Nanobody swaps against murein DD-endopeptidase MepM

Target, MepM from Nitrososphaerota: MSSKNSYSLPILKRLITRIDRTSSPAHVGKLKNAVDFLAPIGTPVLAAAEGVVTYVEDRYNIGGPDFSYQKFSNFIVLRHSNDEFSRYDHLNCQSSKVKVNQRVRCGEHIANVGMTGFTFVPHLHFQVFVFTGPNIWVDYVTLAISFVEDV

Starting nanobody, numbered sequentially along the chain: EVQLLESGGGEVQPGGSLRLSCAASGFTFSNYIMSWYRQAPGKQREWVSTILADGFKQYAESVKGRFTISRDNAKNTLYLQMSSLRAEDTAVYYCAKVTLGGYGFYGTTYSWGQGTLVTVKP

The predicted pose of the binder on its target:
Amino acid sequence: MSSKNSYSLPILKRLITRIDRTSSPAHVGKLKNAVDFLAPIGTPVLAAAEGVVTYVEDRYNIGGPDFSYQKFSNFIVLRHSNDEFSRYDHLNCQSSKVKVNQRVRCGEHIANVGMTGFTFVPHLHFQVFVFTGPNIWVDYVTLAISFVEDV
Amino acid sequence: EVQLLESGGGEVQPGGSLRLSCAASGFTFSNYIMSWYRQAPGKQREWVSTILADGFKQYAESVKGRFTISRDNAKNTLYLQMSSLRAEDTAVYYCAKVTLGGYGFYGTTYSWGQGTLVTVKP
Repeated sequence: MSSKNSYSLPILKRLITRIDRTSSPAHVGKLKNAVDFLAPIGTPVLAAAEGVVTYVEDRYNIGGPDFSYQKFSNFIVLRHSNDEFSRYDHLNCQSSKVKVNQRVRCGEHIANVGMTGFTFVPHLHFQVFVFTGPNIWVDYVTLAISFVEDV
Repeated sequence: EVQLLESGGGEVQPGGSLRLSCAASGFTFSNYIMSWYRQAPGKQREWVSTILADGFKQYAESVKGRFTISRDNAKNTLYLQMSSLRAEDTAVYYCAKVTLGGYGFYGTTYSWGQGTLVTVKP
């Protein structure tokens, strides 16, 4: 299932070291459509579309290559048109430039790449998803992302 | 300490209405996703409705069109307006604070209130 919205890259293309769609151990099941953008710690993370900030977690400074670290991921969630959501994970400690309920423009600097949570290398874990009902609100499916430009 | 205190439950006839409230303290209420769950005797706790921080709402199919979730961020209060109540709506209703987990939502947790009993008489 593909996204209805078109999304810009969440990192400036020239700053991306590598794009990884299918080889990450975390990209299975519901996460199969997630995209990893490898980039140095501190690289600006950009809102992939205009929307509203629905959730922010940026307090952790802990990351590692074991699954037990996953609870320490920093992340932002945005809500976009067509009830699509984007999620930006592994953000650097205290790097959020936005607050819950803030409106953002496409391309706005919202946080920085980090290495928090379950990760092997500095990167941004990026996914577009929809919540599925009538079950528990956190149930979701990831969408195949329609990017504005080829990636 | 997170505290959630539900109120507004009671007995009602079929077709009646009730408004549940949940007073929240111990966290920045406006930053969090909030939900209502319910548990009928002998049943598993089931999801009823969720409201995002920005007011976006979702409902279980069984209550859609009859229940309205809302929040007042200035008063740190979550509401559930219930109408057209049916016998199968009889349950203890719980307010929940949702703390989203890491990527893939793994480790998402819930902080629960004590619950308020709604009884729809046969």

None of these binders was made or assayed; all structures and outcomes were computed.

Round 1. With I33Y/Y110F in the binder, the complex was predicted to be far less stable. Binder Ile33, in CDR1, had rested against target Tyr55 and Trp137, while Tyr110 in CDR3 had no lasting contact. The variant could not be placed reliably, so crowding by the larger ring at 33 was only a possible cause.

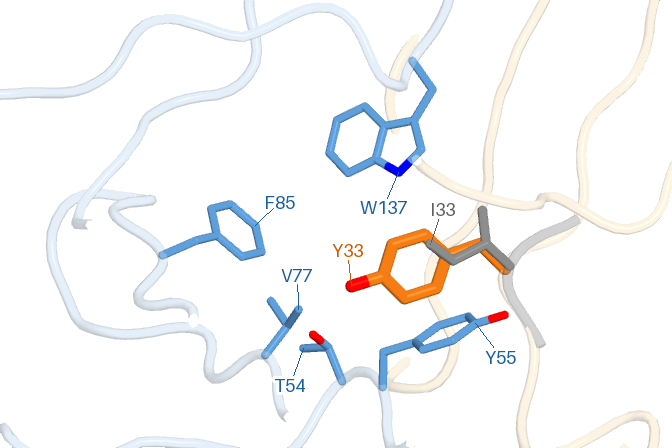
I33Y overlaid on the earlier pose, with the old side chain gray, the new one orange and target residues, including Tyr55 and Trp137, blue. These views use one predicted model apiece and draw its polar contacts as dashes; the discussion ignores those that don't recur across predictions.

Round 2. When Q58R/L100P was introduced, predicted binding improved, and both swaps were kept. In CDR2, Gln58 had only grazed target Phe131; the longer arginine lay against it and hydrogen-bonded to its backbone. In CDR3, proline gave up leucine's backbone bond to target Tyr55 but sat among Tyr55, Phe75 and now Trp137, an aromatic setting that suits its ring. The pose also shifted, and neither swap could be credited alone.

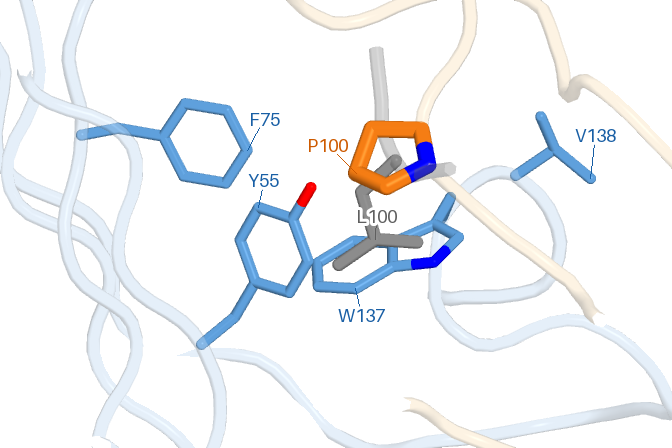
L100P with target Tyr55, Phe75 and Trp137.

Round 3. In silico, the A53G/G101S/F105Y variant's affinity improved, making it the running best. Binder Phe105 had been left without a steady partner, whereas Tyr105 met target Leu31, Arg87 and His125, hydrogen-bonded to Asp89 and made a backbone bond to Tyr140. Binder positions 53 and 101 stayed marginal in contact, although changes involving glycine could have mattered through loop flexibility.

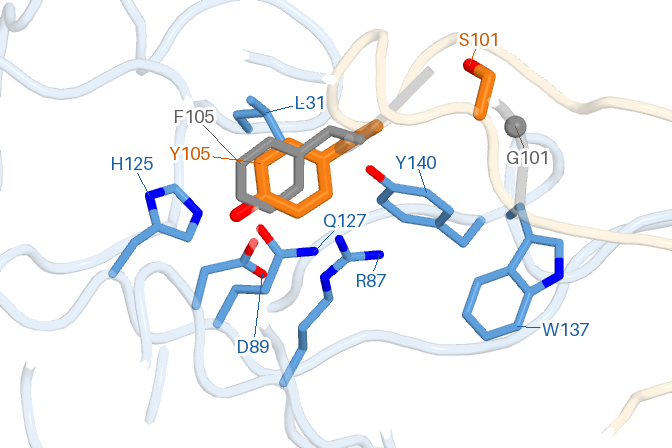
F105Y and G101S with target Leu31, Arg87, Asp89 and His125.

Round 4. The computed verdict on P100M/G102E/G104N was greatly reduced binding. Of proline's aromatic partners, methionine kept only target Trp137. Binder Asn104 lost glycine's backbone bond to target Gln70, and binder Glu102 merely brushed target Lys71. Replacing two glycines may also have restricted how CDR3 could bend.

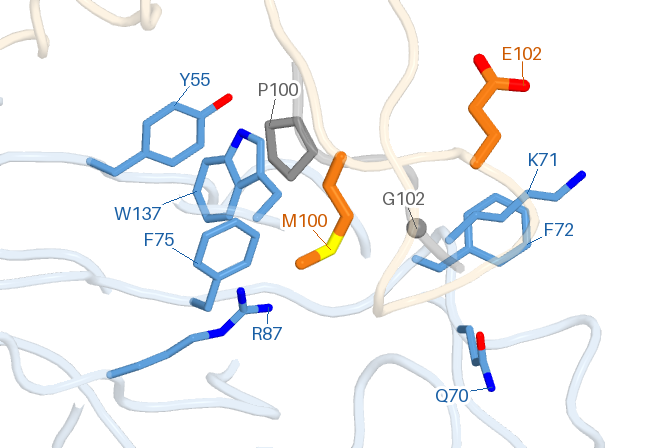
P100M and G102E with target Tyr55, Lys71, Phe75 and Trp137.

Round 5. The P100W/Y105F mutant was classified as strongly affinity-reducing in the prediction. Binder Trp100 reached target Val77, Phe129 and Phe131 but left Phe75, and binder Phe105 lost the bonds to target Asp89 and Tyr140. The pose shifted, perhaps to fit the bulky indole, and binder Thr50 lost its bond to the backbone of target Pro134.

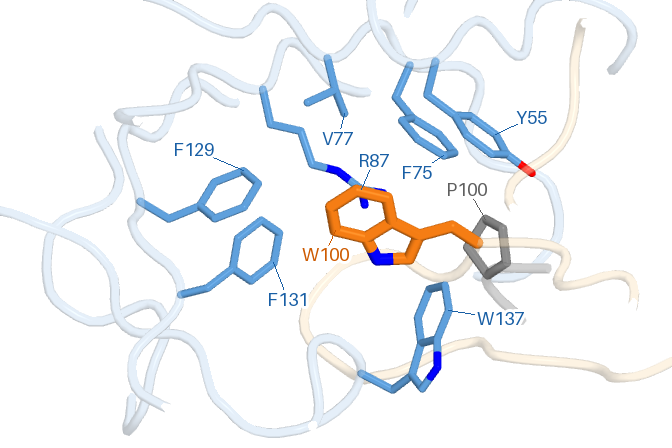
P100W with target Tyr55, Val77, Phe129, Phe131 and Trp137.

Round 6. The R58L/G104Y variant went down as a much poorer predicted binder. Leucine, with no side-chain donor, lost Arg58's bond to the backbone of target Phe131. Binder Tyr104 kept the backbone bond to target Gln70 and added packing against Gln70 and His90, which apparently did not compensate.

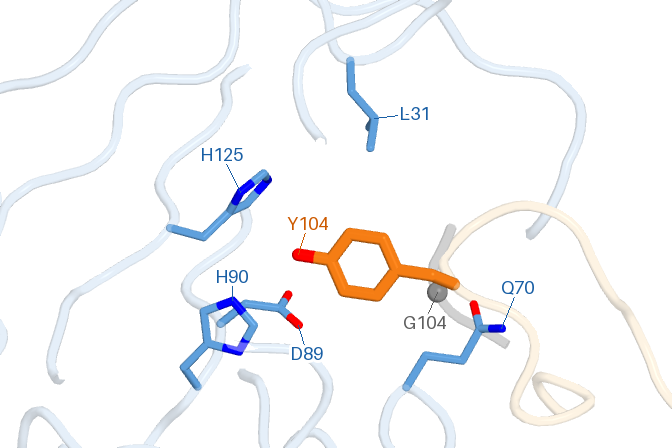
G104Y with target Gln70 and His90.

Round 7. Once the binder acquired T50H/F56H, the complex was expected to be much less stable. In CDR2, His50 traded threonine's bond to the target Pro134 backbone for contact with Ile136. Binder Phe56 had covered target Arg79, Asp83 and Phe85, but the smaller, more polar histidine retained only Arg79.

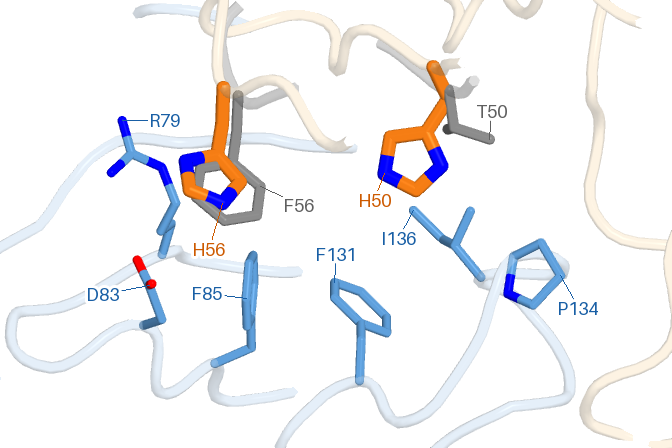
F56H and T50H with target Arg79, Phe85, Pro134 and Ile136.

Round 8. Introducing D54Y/F56E into the running best sharply weakened modelled binding. Asp54, in CDR2, had formed a salt bridge with target Arg79, hydrogen-bonded to Thr54 and touched Val52. No dependable pose emerged, but the outcome suggested that an acid at 56 and a ring at 54 could not replace the original arrangement.

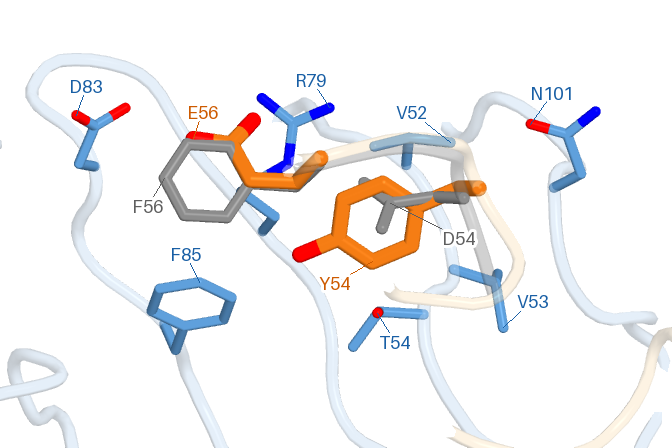
D54Y/F56E overlaid on the earlier pose, with target Thr54, Arg79 and Phe85.

Round 9. The D54S/V98S/Y105F variant's computed affinity fell far below that of the running best. Serine removed the charge that had paired with target Arg79, and phenylalanine removed a hydroxyl from the ring beside target Asp89. Binder Val98 had made a backbone bond to target Trp137, whose fate was unknown because the variant's placement was uncertain.

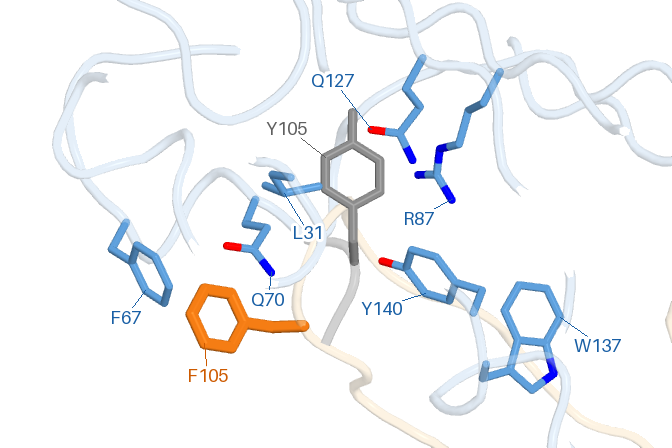
Y105F with target Leu31, Arg87 and Tyr140.

Round 10. For P100L/Y106R/Y110F, the predicted verdict was much weaker binding. Binder Leu100 kept proline's aromatic partners, though in a shifted pose. Binder Tyr106 had lain against target Lys30 and Leu31 and bonded to the Val28 backbone; arginine lost all of this, possibly repelled by the lysine. Binder Phe110, lacking a hydroxyl, lost the bond to target Asn135.

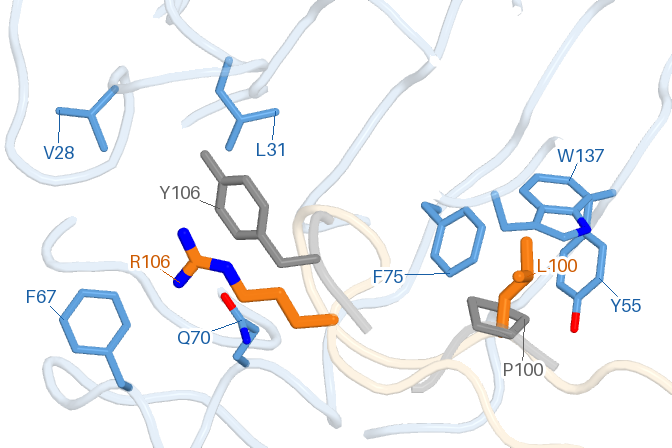
P100L and Y106R with target Val28, Leu31, Tyr55 and Trp137.

Round 11. Modelling classed the R58Y/Y105H mutant as affinity-reducing. Binder Tyr58 bonded to the backbone of target Pro134 instead of Phe131, while binder Thr50 lost its own bond there. Binder His105 still met target Leu31, Arg87 and Tyr140, but not Asp89 or His125. These partial replacements may explain why the decline was milder than the earlier ones.

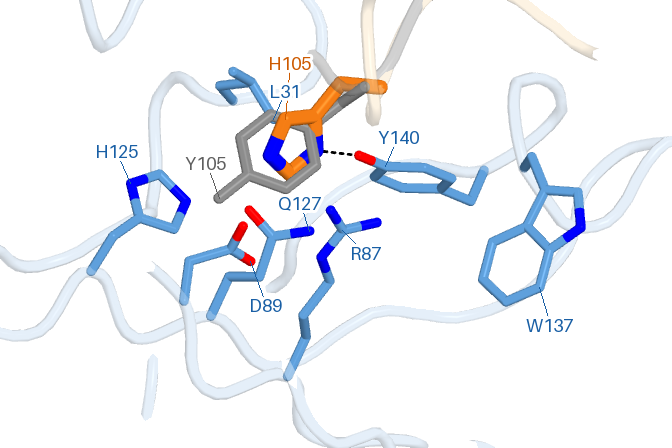
Y105H with target Leu31, Arg87, Asp89 and Tyr140.

Round 12. The entry for D54G/G107K was a severely impaired binder, as computed. Glycine left no side chain to pair with target Arg79, and lysine added bulk and charge where binder Gly107 had skimmed target Trp137 and Val138. Without a trustworthy pose, either remained a plausible cause.

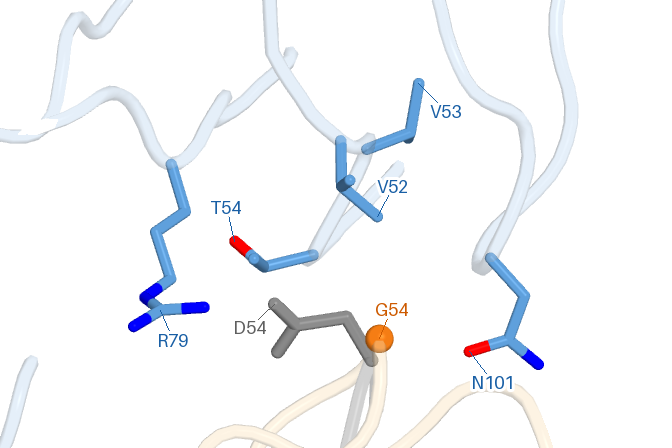
D54G with target Val52, Thr54 and Arg79.

Round 13. With P100F/T108W/Y110S, the modelled complex was far less stable. Binder Thr108 and Tyr110 had each hydrogen-bonded to target Asn135, and neither replacement did. Binder Phe100 kept target Tyr55 and Phe75 but exchanged Trp137 for Phe131 as the pose moved.

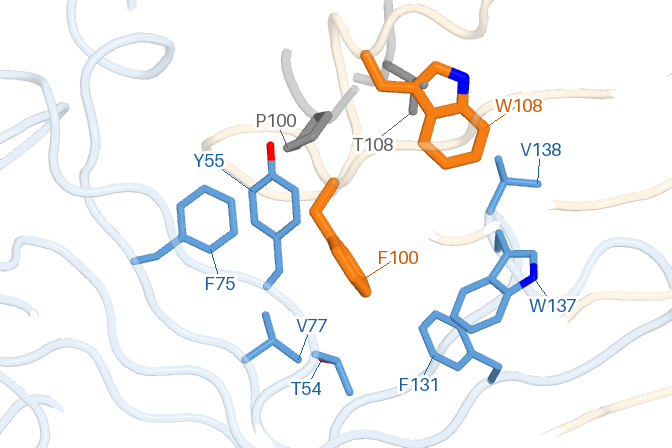
P100F and T108W with target Tyr55, Phe75, Phe131 and Trp137.

Round 14. When D54Y/F56K was introduced, predicted binding dropped steeply. No clear binding mode was found. The swaps removed the acid facing target Arg79 and put a positive charge in place of the neighbouring ring, which may have turned attraction into repulsion.

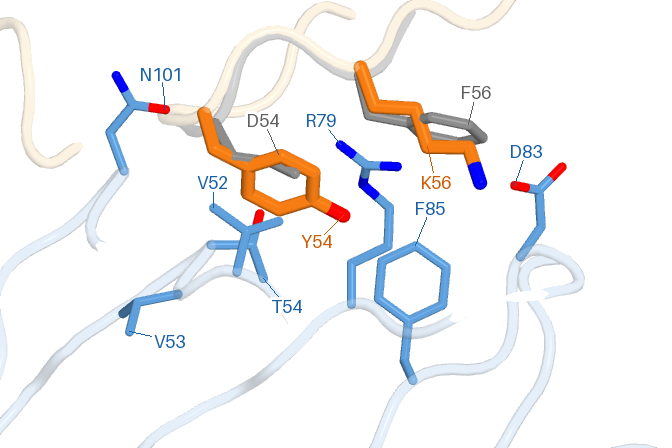
D54Y/F56K overlaid on the earlier pose, with target Arg79, Asp83 and Phe85.

Round 15. In silico, the affinity of G53D/D54T/F56Y declined greatly relative to the running best. Threonine could not supply the salt bridge to target Arg79. An acid one position earlier, with a ring retained at binder position 56, seemed no substitute, although the structure was too uncertain to show why.

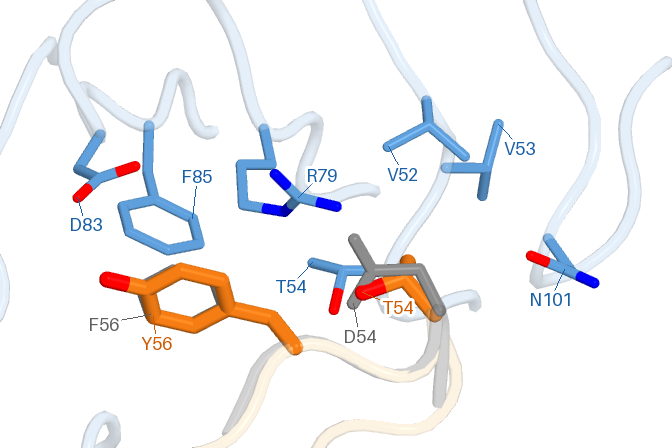
D54T and F56Y overlaid on the earlier pose, with target Thr54, Arg79 and Phe85.

Round 16. The modelled verdict on D54E/P100S was a large loss of binding. Glutamate preserved the charge but may have been too long to fit between target Thr54 and Arg79, while serine removed the proline ring from the target's aromatic patch. There was no reliable pose to support either explanation.

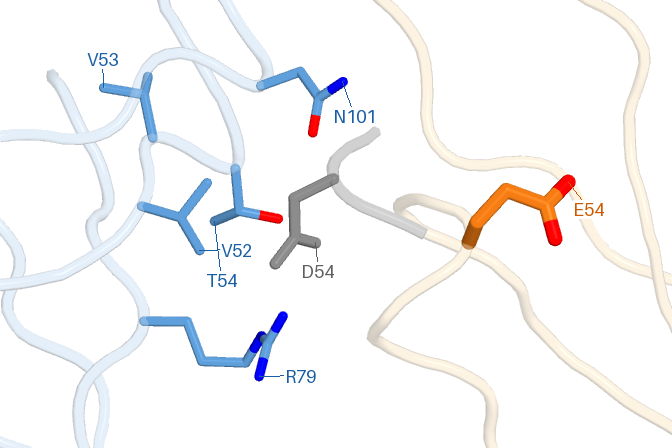
D54E overlaid on the earlier pose, with target Val52, Thr54 and Arg79.

Round 17. The I33R/D54N/Y106W mutant was predicted to be strongly affinity-reducing. Asparagine offered target Arg79 aspartate's shape without its charge. Arginine replaced a nonpolar contact with target Trp137, and tryptophan enlarged the ring beside target Lys30 and Leu31. Again the binder could not be placed with confidence.

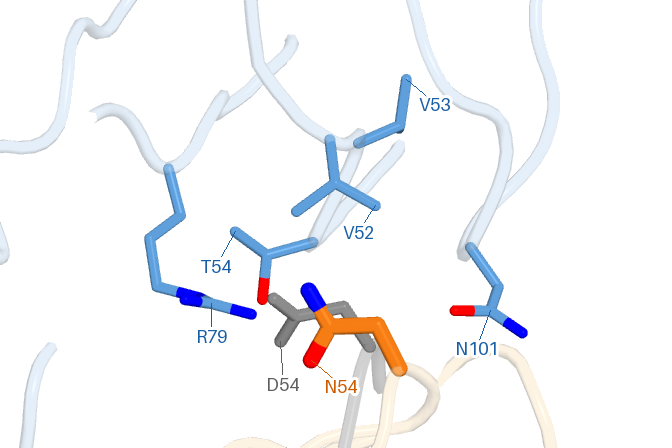
D54N overlaid on the earlier pose, with target Thr54 and Arg79.

Round 18. The V98I/Y105F variant was entered as an improved binder in the prediction and became the running best. Binder Ile98 exchanged valine's backbone bond to target Trp137 for packing against Asn135. Binder Phe105 gave up target Asp89 and settled against Arg87, Trp137 and Tyr140, while CDR2 gained contacts with target Phe131 and Thr132. Y105F had also appeared in the losses of rounds 5 and 9, so the accompanying swaps probably made the difference.

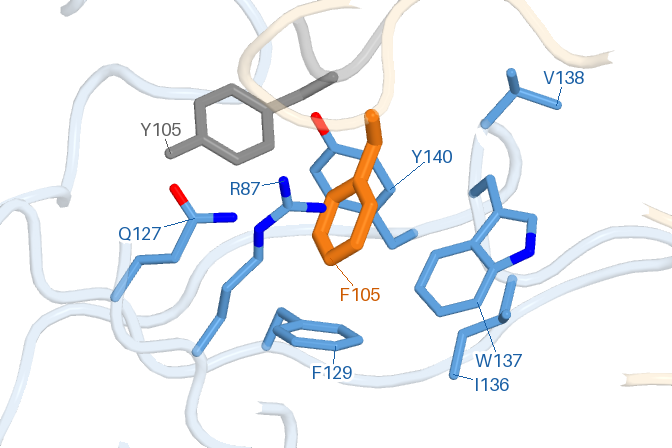
Y105F with target Arg87, Trp137 and Tyr140.

The best design overall came from round 18 and carried A53G/Q58R/V98I/L100P/G101S, with position 105 back at phenylalanine. It was predicted to bind far better than the start, through a confidently modelled interface.

Final sequence: EVQLLESGGGEVQPGGSLRLSCAASGFTFSNYIMSWYRQAPGKQREWVSTILGDGFKRYAESVKGRFTISRDNAKNTLYLQMSSLRAEDTAVYYCAKITPSGYGFYGTTYSWGQGTLVTVKP

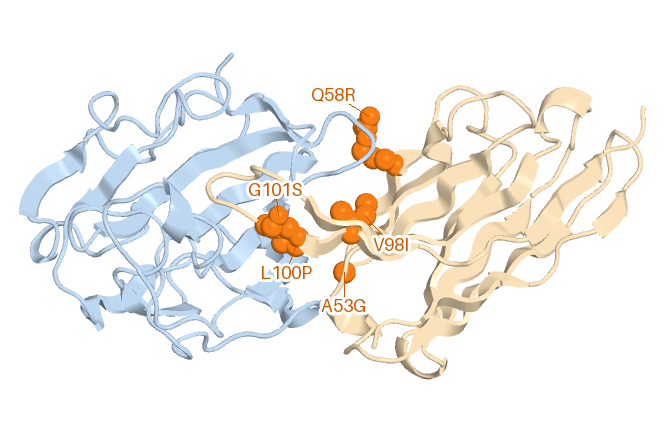
The whole final complex, with the target pale blue, the binder pale orange and side chains that differ from the start as orange spheres.

In CDR2, the predictions favored a short acid at 54, facing target Arg79 and Thr54. Every variant that replaced Asp54 lost its reliable pose, though each carried other swaps too. They also favored phenylalanine at 56 and nonpolar Leu52 against target Phe85 and Phe131, with the hydrogen-bond donors Thr50 and Arg58 reaching the target backbone from Phe131 to Pro134.

Elsewhere they favored nonpolar Ile33 on target Trp137, a compact proline at 100 among target Tyr55, Phe75 and Trp137, and phenylalanine or tyrosine at 105, depending on context. Target Asn135 was best served by packing from binder Ile98 and hydroxyls at 108 and 110. Variants that put bulk at 100, charge at 33 or 56, or side chains on the glycines at 102, 104 and 107 fared badly, sometimes despite new contacts. Because no swap was tried alone, these preferences remained inferences from combinations.